# A nanobody on the tryptophan-rich face of a peptidase S26 protein

A tryptophan stands on a beta strand, at a site otherwise made of loops and helices. Two more tryptophans lie in a neighbouring loop, and a helix alongside offers further aromatic rings. This surface belongs to the target, a peptidase S26 domain-containing protein from Sphingomonadaceae. The binder is a 118-residue nanobody with three binding loops, CDR1, CDR2 and CDR3. Every structure and every change in binding described here is a computed prediction, not a measurement.

Target sequence: MSGLSTPRSEALLQPLGTQARAEKRRFRNRLVIAALASFWVGALGQTAAMPPLPLLVWNASASAPMGLYWVNRKRELLPGETVIARMPYAWREFAAARRYLPSNVPLVKRVAASNGQQVCGLGPLIFIDGVPTVERRLRDGQGRPMPWWEGCWRLRHGQYFLLMKDSPESFDGRYFGITGGADIIGPARRIWAR

Starting nanobody: QVQLVESGGGLVQPGGSLRLSCVDSRSLSGPNTKNWYRQAPGKERELVAALFGRDLTDYADSVKGRFTISRDNAKNTVYLQMRDLKPEDTAVYYCNLNGPVDSEPSPWGQGTQVTVSS

The predicted pose of the binder on its target:
């Protein structure tokens, strides 16, 4: 018979023990690598399914200083602060059709009024707490009708009135009105000038 | 809650007329831009007409001269008068509003069906 081999059997047992430990280590290492890979695929999948809020925003619009903006965590904002916001939903298609701003591009504007302040649109003038603040136009530079609201509203918690006071051409709250807190992304600072 | 109720749709022959109505219970307190949109099967919703707070209007090119948007403030109602209807006007018509006091997107109503059959 292959007596095969009592010496062969003993020799096989020794190499088999060594190979079994090596195979166990290789198997464990592959399990560890697979677990790490699965963890990172899952982490990447989570970020793809739930994209984070933008931390950096590029402003190419002339209504605010051009450049790169750092966006901070959303908090209660005060007049004078620069903010990144989404245009109120109903105005996005209008603004895109007018070529004021592409759909889903965020606004870079300043807070002109916040909670407890009153904003009024009366004729060509916008008033904040009774003070004439900016003018608005009935028609844009191409003669097309501009959105127009009249009346007075007192801002509630989470509501903001966004204006670029030094930019007569700005498509801002003078035309689309009050911005709700759900459309606020956060306060921003310009970190790189164009 | 916001309740926009569209009505006045129906079946008409090409060249016919309809007047759509939209009752807006929320805008009792302020000026809003009133809009009519339409959505044909398999197509995206498109803006058809807009009425701005000073009675200025804007229309999609496809409906200019045929459609007229108007309002009756006493009834809190906005209208879309449609004339010279064509088969391509077949869609569900929706109204909505946007205004200076809006913390959320205006919800869509169920709309009103307009069918122009040749």
């Amino acid at each position: 018979m292959s007596g095969l081999s009592t010496p062969r059997s003993e020799a096989l047992l020794q190499p088999l023990g060594t190979q079994a430990r090596a195979e166990k280590r290789r198997f464990r290492n592959r399990l560890v690598i697979a677990a790490l890979a699965s963890f990172w695929v899952g982490a990447l999948g989570q970020t793809a399914a739930m994209p984070p809020l933008p931390l950096l925003v590029w402003n190419a619009s002339a209504s605010a200083p051009m450049g790169l903006y750092w966006v901070n965590r959303k908090r209660e904002l005060l007049p004078g602060e620069t903010v990144i916001a989404r245009m109120p939903y109903a105005w996005r298609e209008f603004a895109a059709a007018r070529r004021y701003l592409p759909s889903n591009v965020p606004l870079v504007k300043r807070v002109a009024a916040s909670n407890g302040q009153q904003v009024c649109g009366l004729g060509p003038l916008i008033f904040i707490d009774g003070v004439p603040t900016v003018e608005r136009r009935l028609r844009d530079g191409q003669g097309r009708p501009m959105p127009w609201w009249e009346g007075c509203w007192r801002l509630r918690h989470g509501q903001y009135f966004l204006l670029m006071k030094d930019s007569p051409e700005s498509f801002d709250g003078r035309y689309f009105g009050i911005t709700g807190g759900a459309d606020i992304i956060g306060p921003a600072r310009r970190i790189w000038a164009r | 809650q916001v309740q926009l109720v569209e009505s006045g749709g129906g079946l008409v022959q090409p060249g016919g007329s309809l007047r759509l109505s939209c009752v807006d219970s929320r805008s009792l307190s302020g000026p809003n831009t009133k809009n009519w949109y339409r959505q044909a099967p398999g197509k995206e919703r498109e803006l058809v007409a807009a009425l701005f707070g000073r009675d200025l209007t804007d229309y999609a090119d496809s409906v200019k001269g045929r459609f007229t948007i108007s309002r009756d403030n006493a009834k809190n109602t906005v209208y879309l008068q449609m004339r010279d209807l064509k088969p391509e006007d077949t869609a569900v018509y929706y109204c909505n509003l946007n205004g200076p006091v809006d913390s959320e997107p205006s919800p869509w109503g169920q709309g009103t069906q307009v069918t122009v059959s040749s």

Residues are numbered sequentially along each chain, not by an antibody scheme, and all swaps are in the nanobody. Each mutant is made from, and compared with, the best design so far, called the reference.

At the start, the nanobody's P31, P100 and V101 gather around that strand tryptophan, target W153. In CDR2, F52, R54 and L56 lie along the target loop from P145 to W148, while D58 forms a salt bridge with target R98. In CDR3, N98 and P105 meet the target helix at W91 and Y89.

## CDR2 beside target P145

The prediction for L to F at position 56 places it below the reference. The leucine rests on target P145, but the phenylalanine mutant cannot be placed reliably on the target. A rigid aromatic ring may be too bulky here, though there are no new contacts to confirm that. Leucine stays.

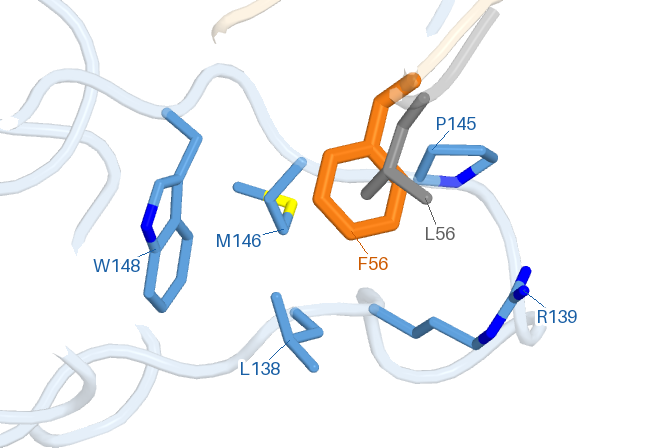
L to F at position 56, with the old side chain gray, the new one orange, and target residues including R139, P145 and W148 blue. Throughout, dashed lines are the polar contacts of just the one model drawn; a bond that most other predictions lack is treated as absent in the text.

## CDR1 and CDR3 around the tryptophans

Introducing P to A at position 31 is expected to leave binding about the same. The proline touches target W149, E150 and W153, and alanine keeps both tryptophans while letting go of E150. The proline ring therefore seems dispensable, but with no gain, the reference is unchanged.

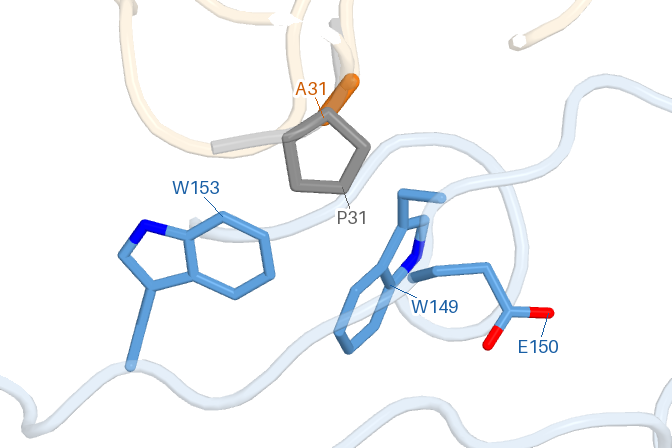
P to A at position 31, beside target W149, E150 and W153.

V to P at position 101 is worth a look, because it impairs predicted binding. The valine lies against target W153, and with proline no dependable complex emerges. Proline restricts the backbone and removes its amide hydrogen, which may distort this part of CDR3. Valine is retained.

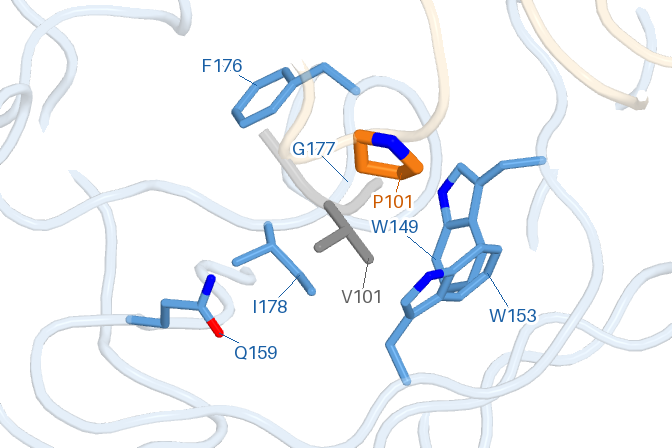
V to P at position 101, near target W149, W153 and I178.

P to S at position 31, together with N to P at position 98, appears to improve modelled binding. The serine gives up the old contacts with target W149, E150 and W153. The new proline stays against target W91 but lacks the asparagine's hydrogen bond to the backbone of target A90. Meanwhile, nanobody P107 settles onto target Y89 and A90. CDR3 may now fit the helix better, although neither swap can take the credit alone. Both enter the reference.

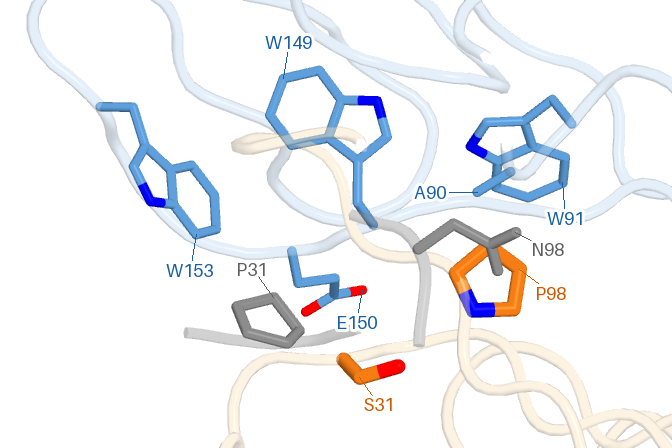
P to S at position 31 and N to P at position 98, with target A90, W91, W149, E150 and W153.

The calculation puts D to E at position 102 above the reference. The aspartate makes no lasting contact, whereas glutamate lies against target P88 and Y89 and hydrogen-bonds to the Y89 backbone. Its extra methylene probably supplies the reach, apparently outweighing the nearby negative charge of target D183. Glutamate is carried forward.

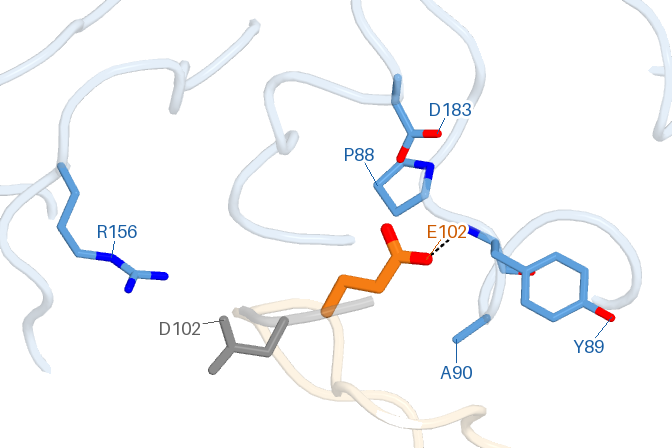
D to E at position 102, beside target P88, Y89 and D183.

Introducing G to S at position 30 is predicted to lower binding. The glycine shares a backbone-to-backbone hydrogen bond with target E150, and serine holds no stable contact. Farther away, nanobody E102 loses target Y89 and nanobody P107 loses target A90. Glycine may permit a backbone shape that helps seat both loops, and it stays.

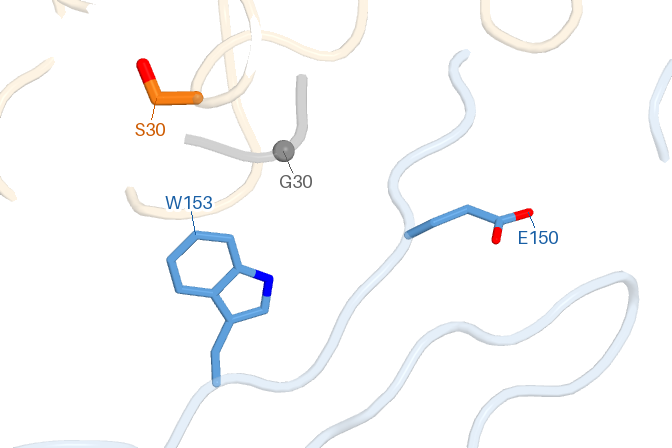
G to S at position 30, near target E150 and W153.

## CDR3 along the target helix

P to Y at position 98 deserves attention, because it greatly impairs predicted binding. The compact proline fits against target A90 and W91, while the tyrosine mutant has no trustworthy placement. A large ring probably crowds this spot, and the loop may also miss proline's stiffness. The swap is dropped.

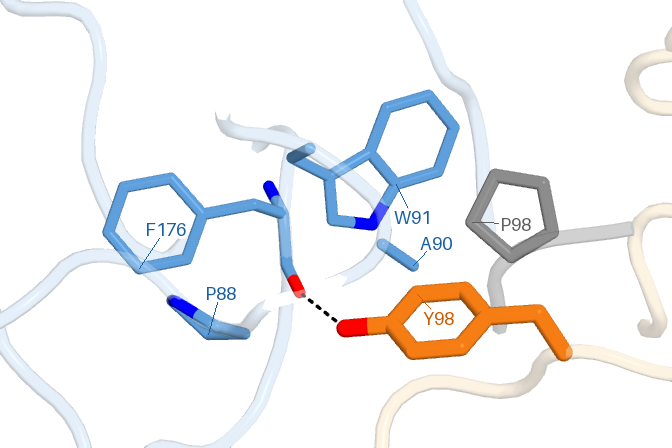
P to Y at position 98, with target P88, A90, W91 and F176.

E to I at position 102 appears, in the prediction, to impair binding severely. Isoleucine cannot make glutamate's side-chain hydrogen bond to the backbone of target Y89, and the mutant's position is uncertain. Removing the charge near target D183 brings no net reward, which suggests that polar reach matters more. Glutamate remains.

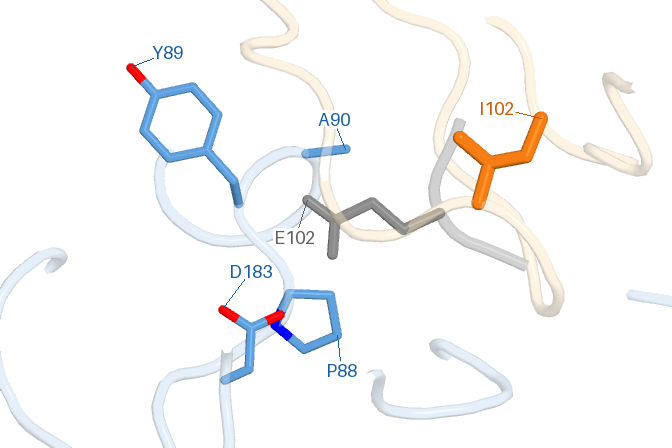
E to I at position 102, near target P88, Y89 and D183.

F to M at position 52, combined with E to V at position 102, is computed to fall far below the reference. The phenylalanine, in CDR2, spans target F94, P145, M146 and P147, and the glutamate holds target P88 and Y89. The mutant yields no reliable arrangement. Valine resembles the isoleucine just tried and could explain the loss, so methionine's effect is unknown. Neither is kept.

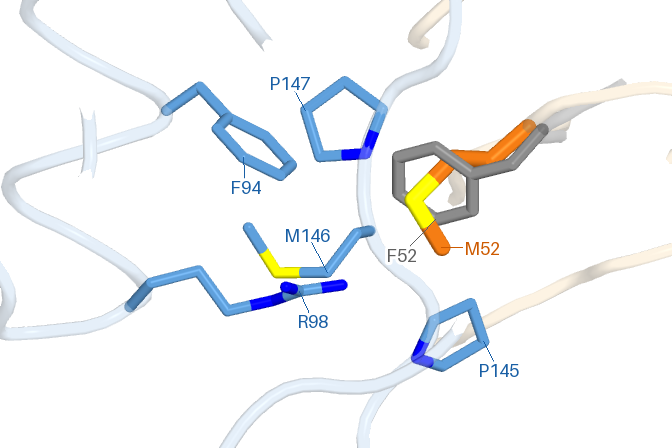
F to M at position 52, laid onto the earlier design's pose, with target F94, P145, M146 and P147.

Introducing P to F at position 100 and E to W at position 102 is expected to lower binding sharply. The proline nests against target W149 and W153, and its backbone hydrogen-bonds to that of target I178. With it and the glutamate at target Y89 both replaced, the complex is poorly defined. Two large rings may overfill the space, but their effects cannot be separated. The reference stands.

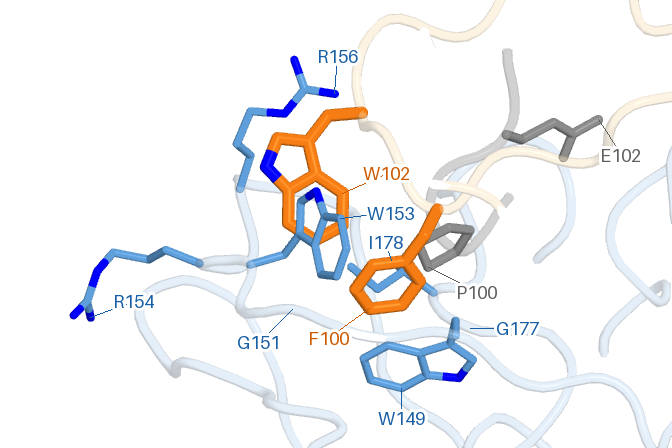
P to F at position 100 and E to W at position 102, laid onto the earlier design's pose, near target W149, W153 and I178.

## CDR2 and the target arginines

L to D at position 56 is worth a look, because it improves predicted binding. Aspartate keeps the leucine's contact with target P145 and adds a salt bridge to target R139. Set beside the earlier phenylalanine, this suggests that a small, negatively charged side chain suits the spot better than more hydrophobic bulk. Aspartate joins the reference.

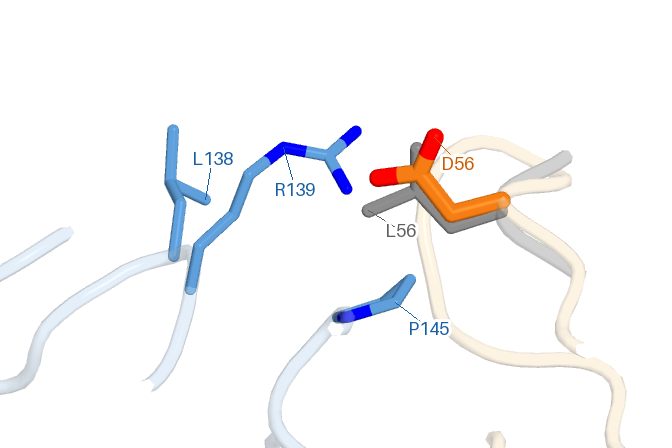
L to D at position 56, beside target L138, R139 and P145.

F to G at position 52 appears to have little effect on modelled binding. The ring's broad contact with target F94 and P145 through P147 gives way to a faint brush with target P145, M146 and W148, and nanobody D58 loses its salt bridge to target R98. However, nanobody N32 and N35 now rest on target W148 and F94, respectively, and nanobody T33 hydrogen-bonds to the W148 backbone. These gains plausibly offset the losses. The reference keeps phenylalanine.

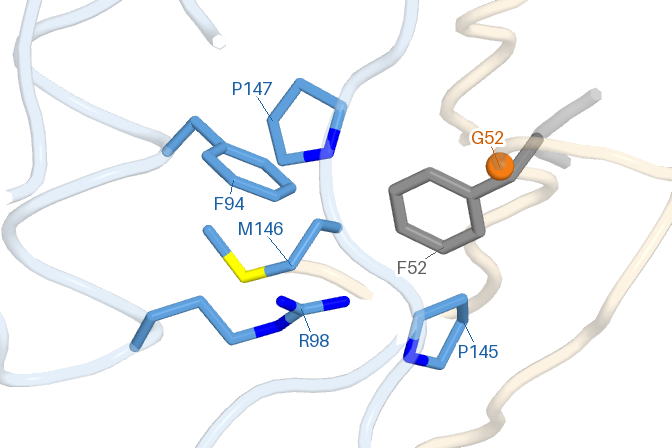
F to G at position 52, with target F94, R98, P145, M146 and P147.

The prediction for N to Y at position 35 with D to G at position 58 places the pair far below the reference. The asparagine only grazes target F94, while the aspartate pairs with target R98. Glycine cannot form that bridge, and tyrosine may crowd the helix. With no credible structure for the mutant, either could be responsible, and both are discarded.

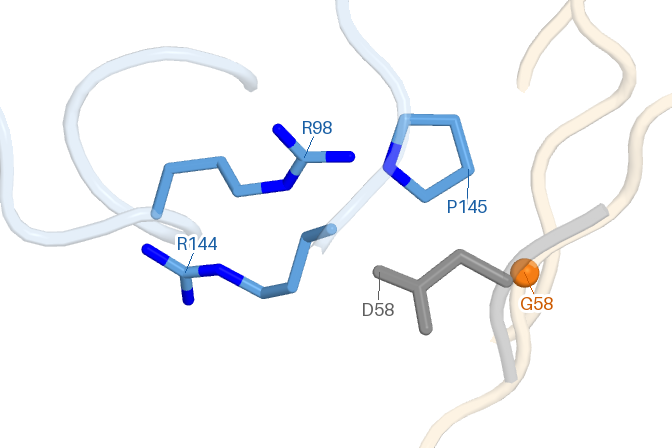
D to G at position 58, laid onto the earlier design's pose, near target R98, R144 and P145.

## The loops facing target W91, W149 and W153

Introducing P to G at position 100 is predicted to weaken binding greatly. Glycine loses the proline's hold on target W149 and W153, along with the backbone hydrogen bond to target I178. Nanobody V101 shifts onto target W149 and I178, nanobody E102 leaves target P88 and Y89 for W153, and nanobody G30 loses its bond to target E150. Proline seems both to cover the tryptophans and to keep its neighbours aligned, and it stays.

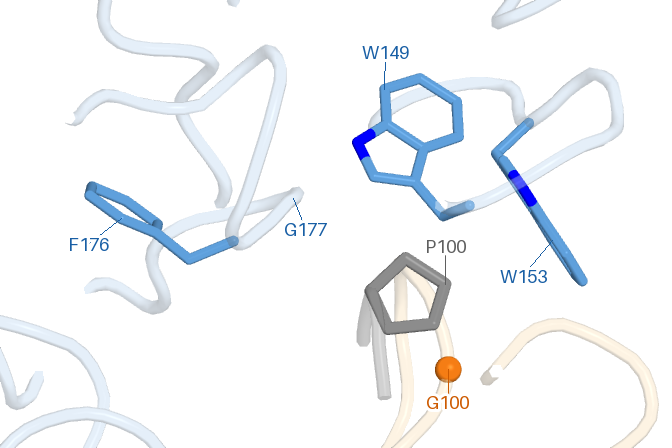
P to G at position 100, beside target W149, W153, F176 and G177.

P to K at position 98 deserves attention, because it strongly impairs computed binding. Proline sits on target A90 and W91, whereas the lysine mutant finds no convincing fit. As with tyrosine, a long side chain may lack room, and burying a charge would add to the cost. Proline is retained.

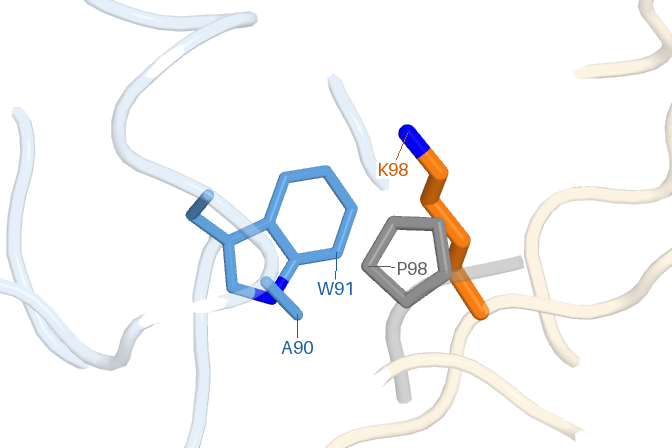
P to K at position 98, beside target A90 and W91.

T to Y at position 33, along with D to N at position 56, appears to impair predicted binding heavily. The threonine lies on target W91, and the aspartate touches target P145 and pairs with R139. Tyrosine may be too large, and neutral asparagine cannot form a salt bridge, but the mutant's structure is too uncertain to tell these explanations apart. Neither swap is adopted.

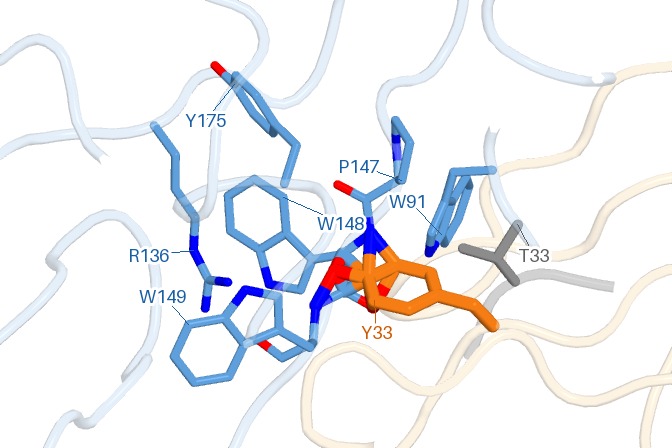
T to Y at position 33, near target W91, P147, W148 and W149.

The calculation puts N to Y at position 32, paired with P to G at position 105, above the reference. The asparagine only skims target W148, the proline by now has no lasting contact, and neither replacement engages the target steadily. Elsewhere, nanobody S31 gains target W149 and a hydrogen bond to the E150 backbone, and nanobody R54 reaches target L138. In exchange, nanobody G30 loses its bond to target E150, nanobody D56 its bridge to target R139, and nanobody E102 its contact with target P88. The benefit may come from loop rearrangement, but these contacts do not clearly explain it or single out either swap. Both are carried forward.

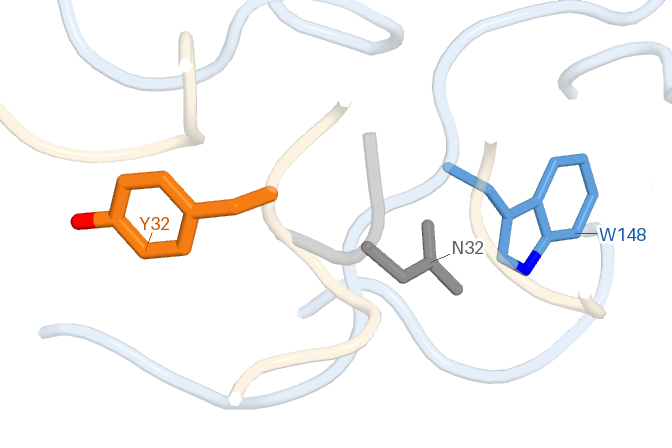
N to Y at position 32, near target W148.

Introducing G to F at position 30 and P to S at position 100 is expected to lower binding steeply. The glycine lightly touches target W148, and the proline holds target W149, W153 and I178. The mutant cannot be positioned with confidence. Earlier single swaps at both positions also fare poorly, so either change may contribute. Both are rejected.

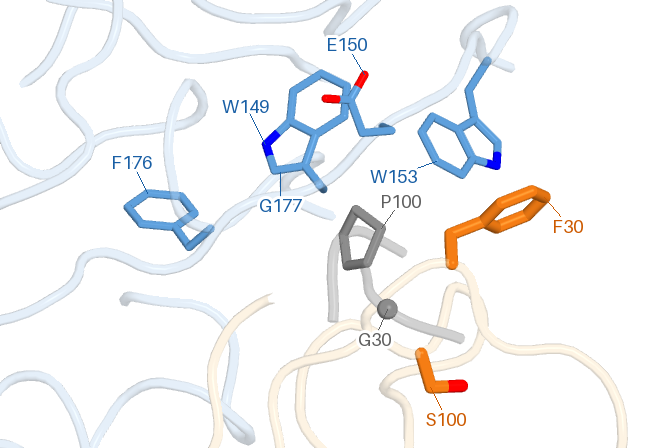
G to F at position 30 and P to S at position 100, laid onto the earlier design's pose, with target W149, E150 and W153.

## The whole interface

The best design carries P to S at position 31, N to Y at position 32, L to D at position 56, N to P at position 98, D to E at position 102 and P to G at position 105. It is predicted to bind far better than the starting nanobody, and its interface is modelled with confidence.

Final nanobody: QVQLVESGGGLVQPGGSLRLSCVDSRSLSGSYTKNWYRQAPGKERELVAALFGRDDTDYADSVKGRFTISRDNAKNTVYLQMRDLKPEDTAVYYCNLPGPVESEGSPWGQGTQVTVSS

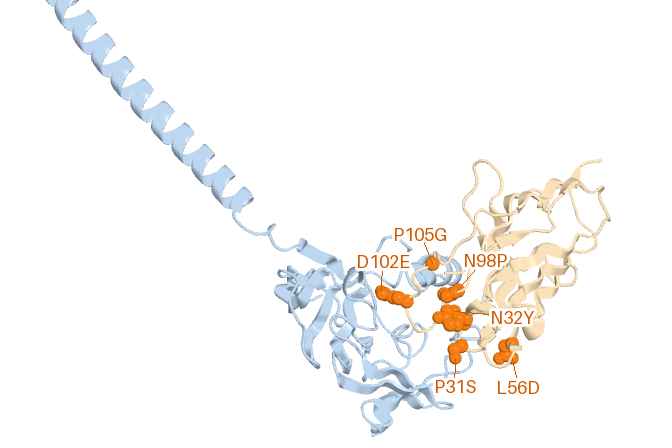
The final complex, with the target pale blue, the nanobody pale orange, and side chains that differ from the start as orange spheres.

The predictions favor compact side chains against this target's tryptophans. In CDR3, that means proline at position 98 on target A90 and W91, proline at position 100 on target W149 and W153, and valine at position 101 on W153. In CDR1, S31 and T33 meet target W149 and W91. The nanobody's P107 and framework residues Y37, L47 and W108 cover the target helix, although no swap tests them.

Around this core, the predictions favor well-placed acids. Glutamate is the best residue tried at position 102, probably because it reaches the target backbone, at Y89 initially and G180 in the final design. Aspartate is preferred at position 56, though its bridge to target R139 does not persist. Aspartate at position 58 pairs with target R98, but is never changed alone. Nanobody F52 makes broad contact yet can give way to glycine, so extensive contact need not mean that a residue is essential.

The predictions argue against large side chains at position 98, proline at position 101, hydrophobic residues at position 102 and phenylalanine at position 56. They also favor leaving the glycine at position 30 and the proline at position 100 in place, where backbone shape may matter as much as direct contact.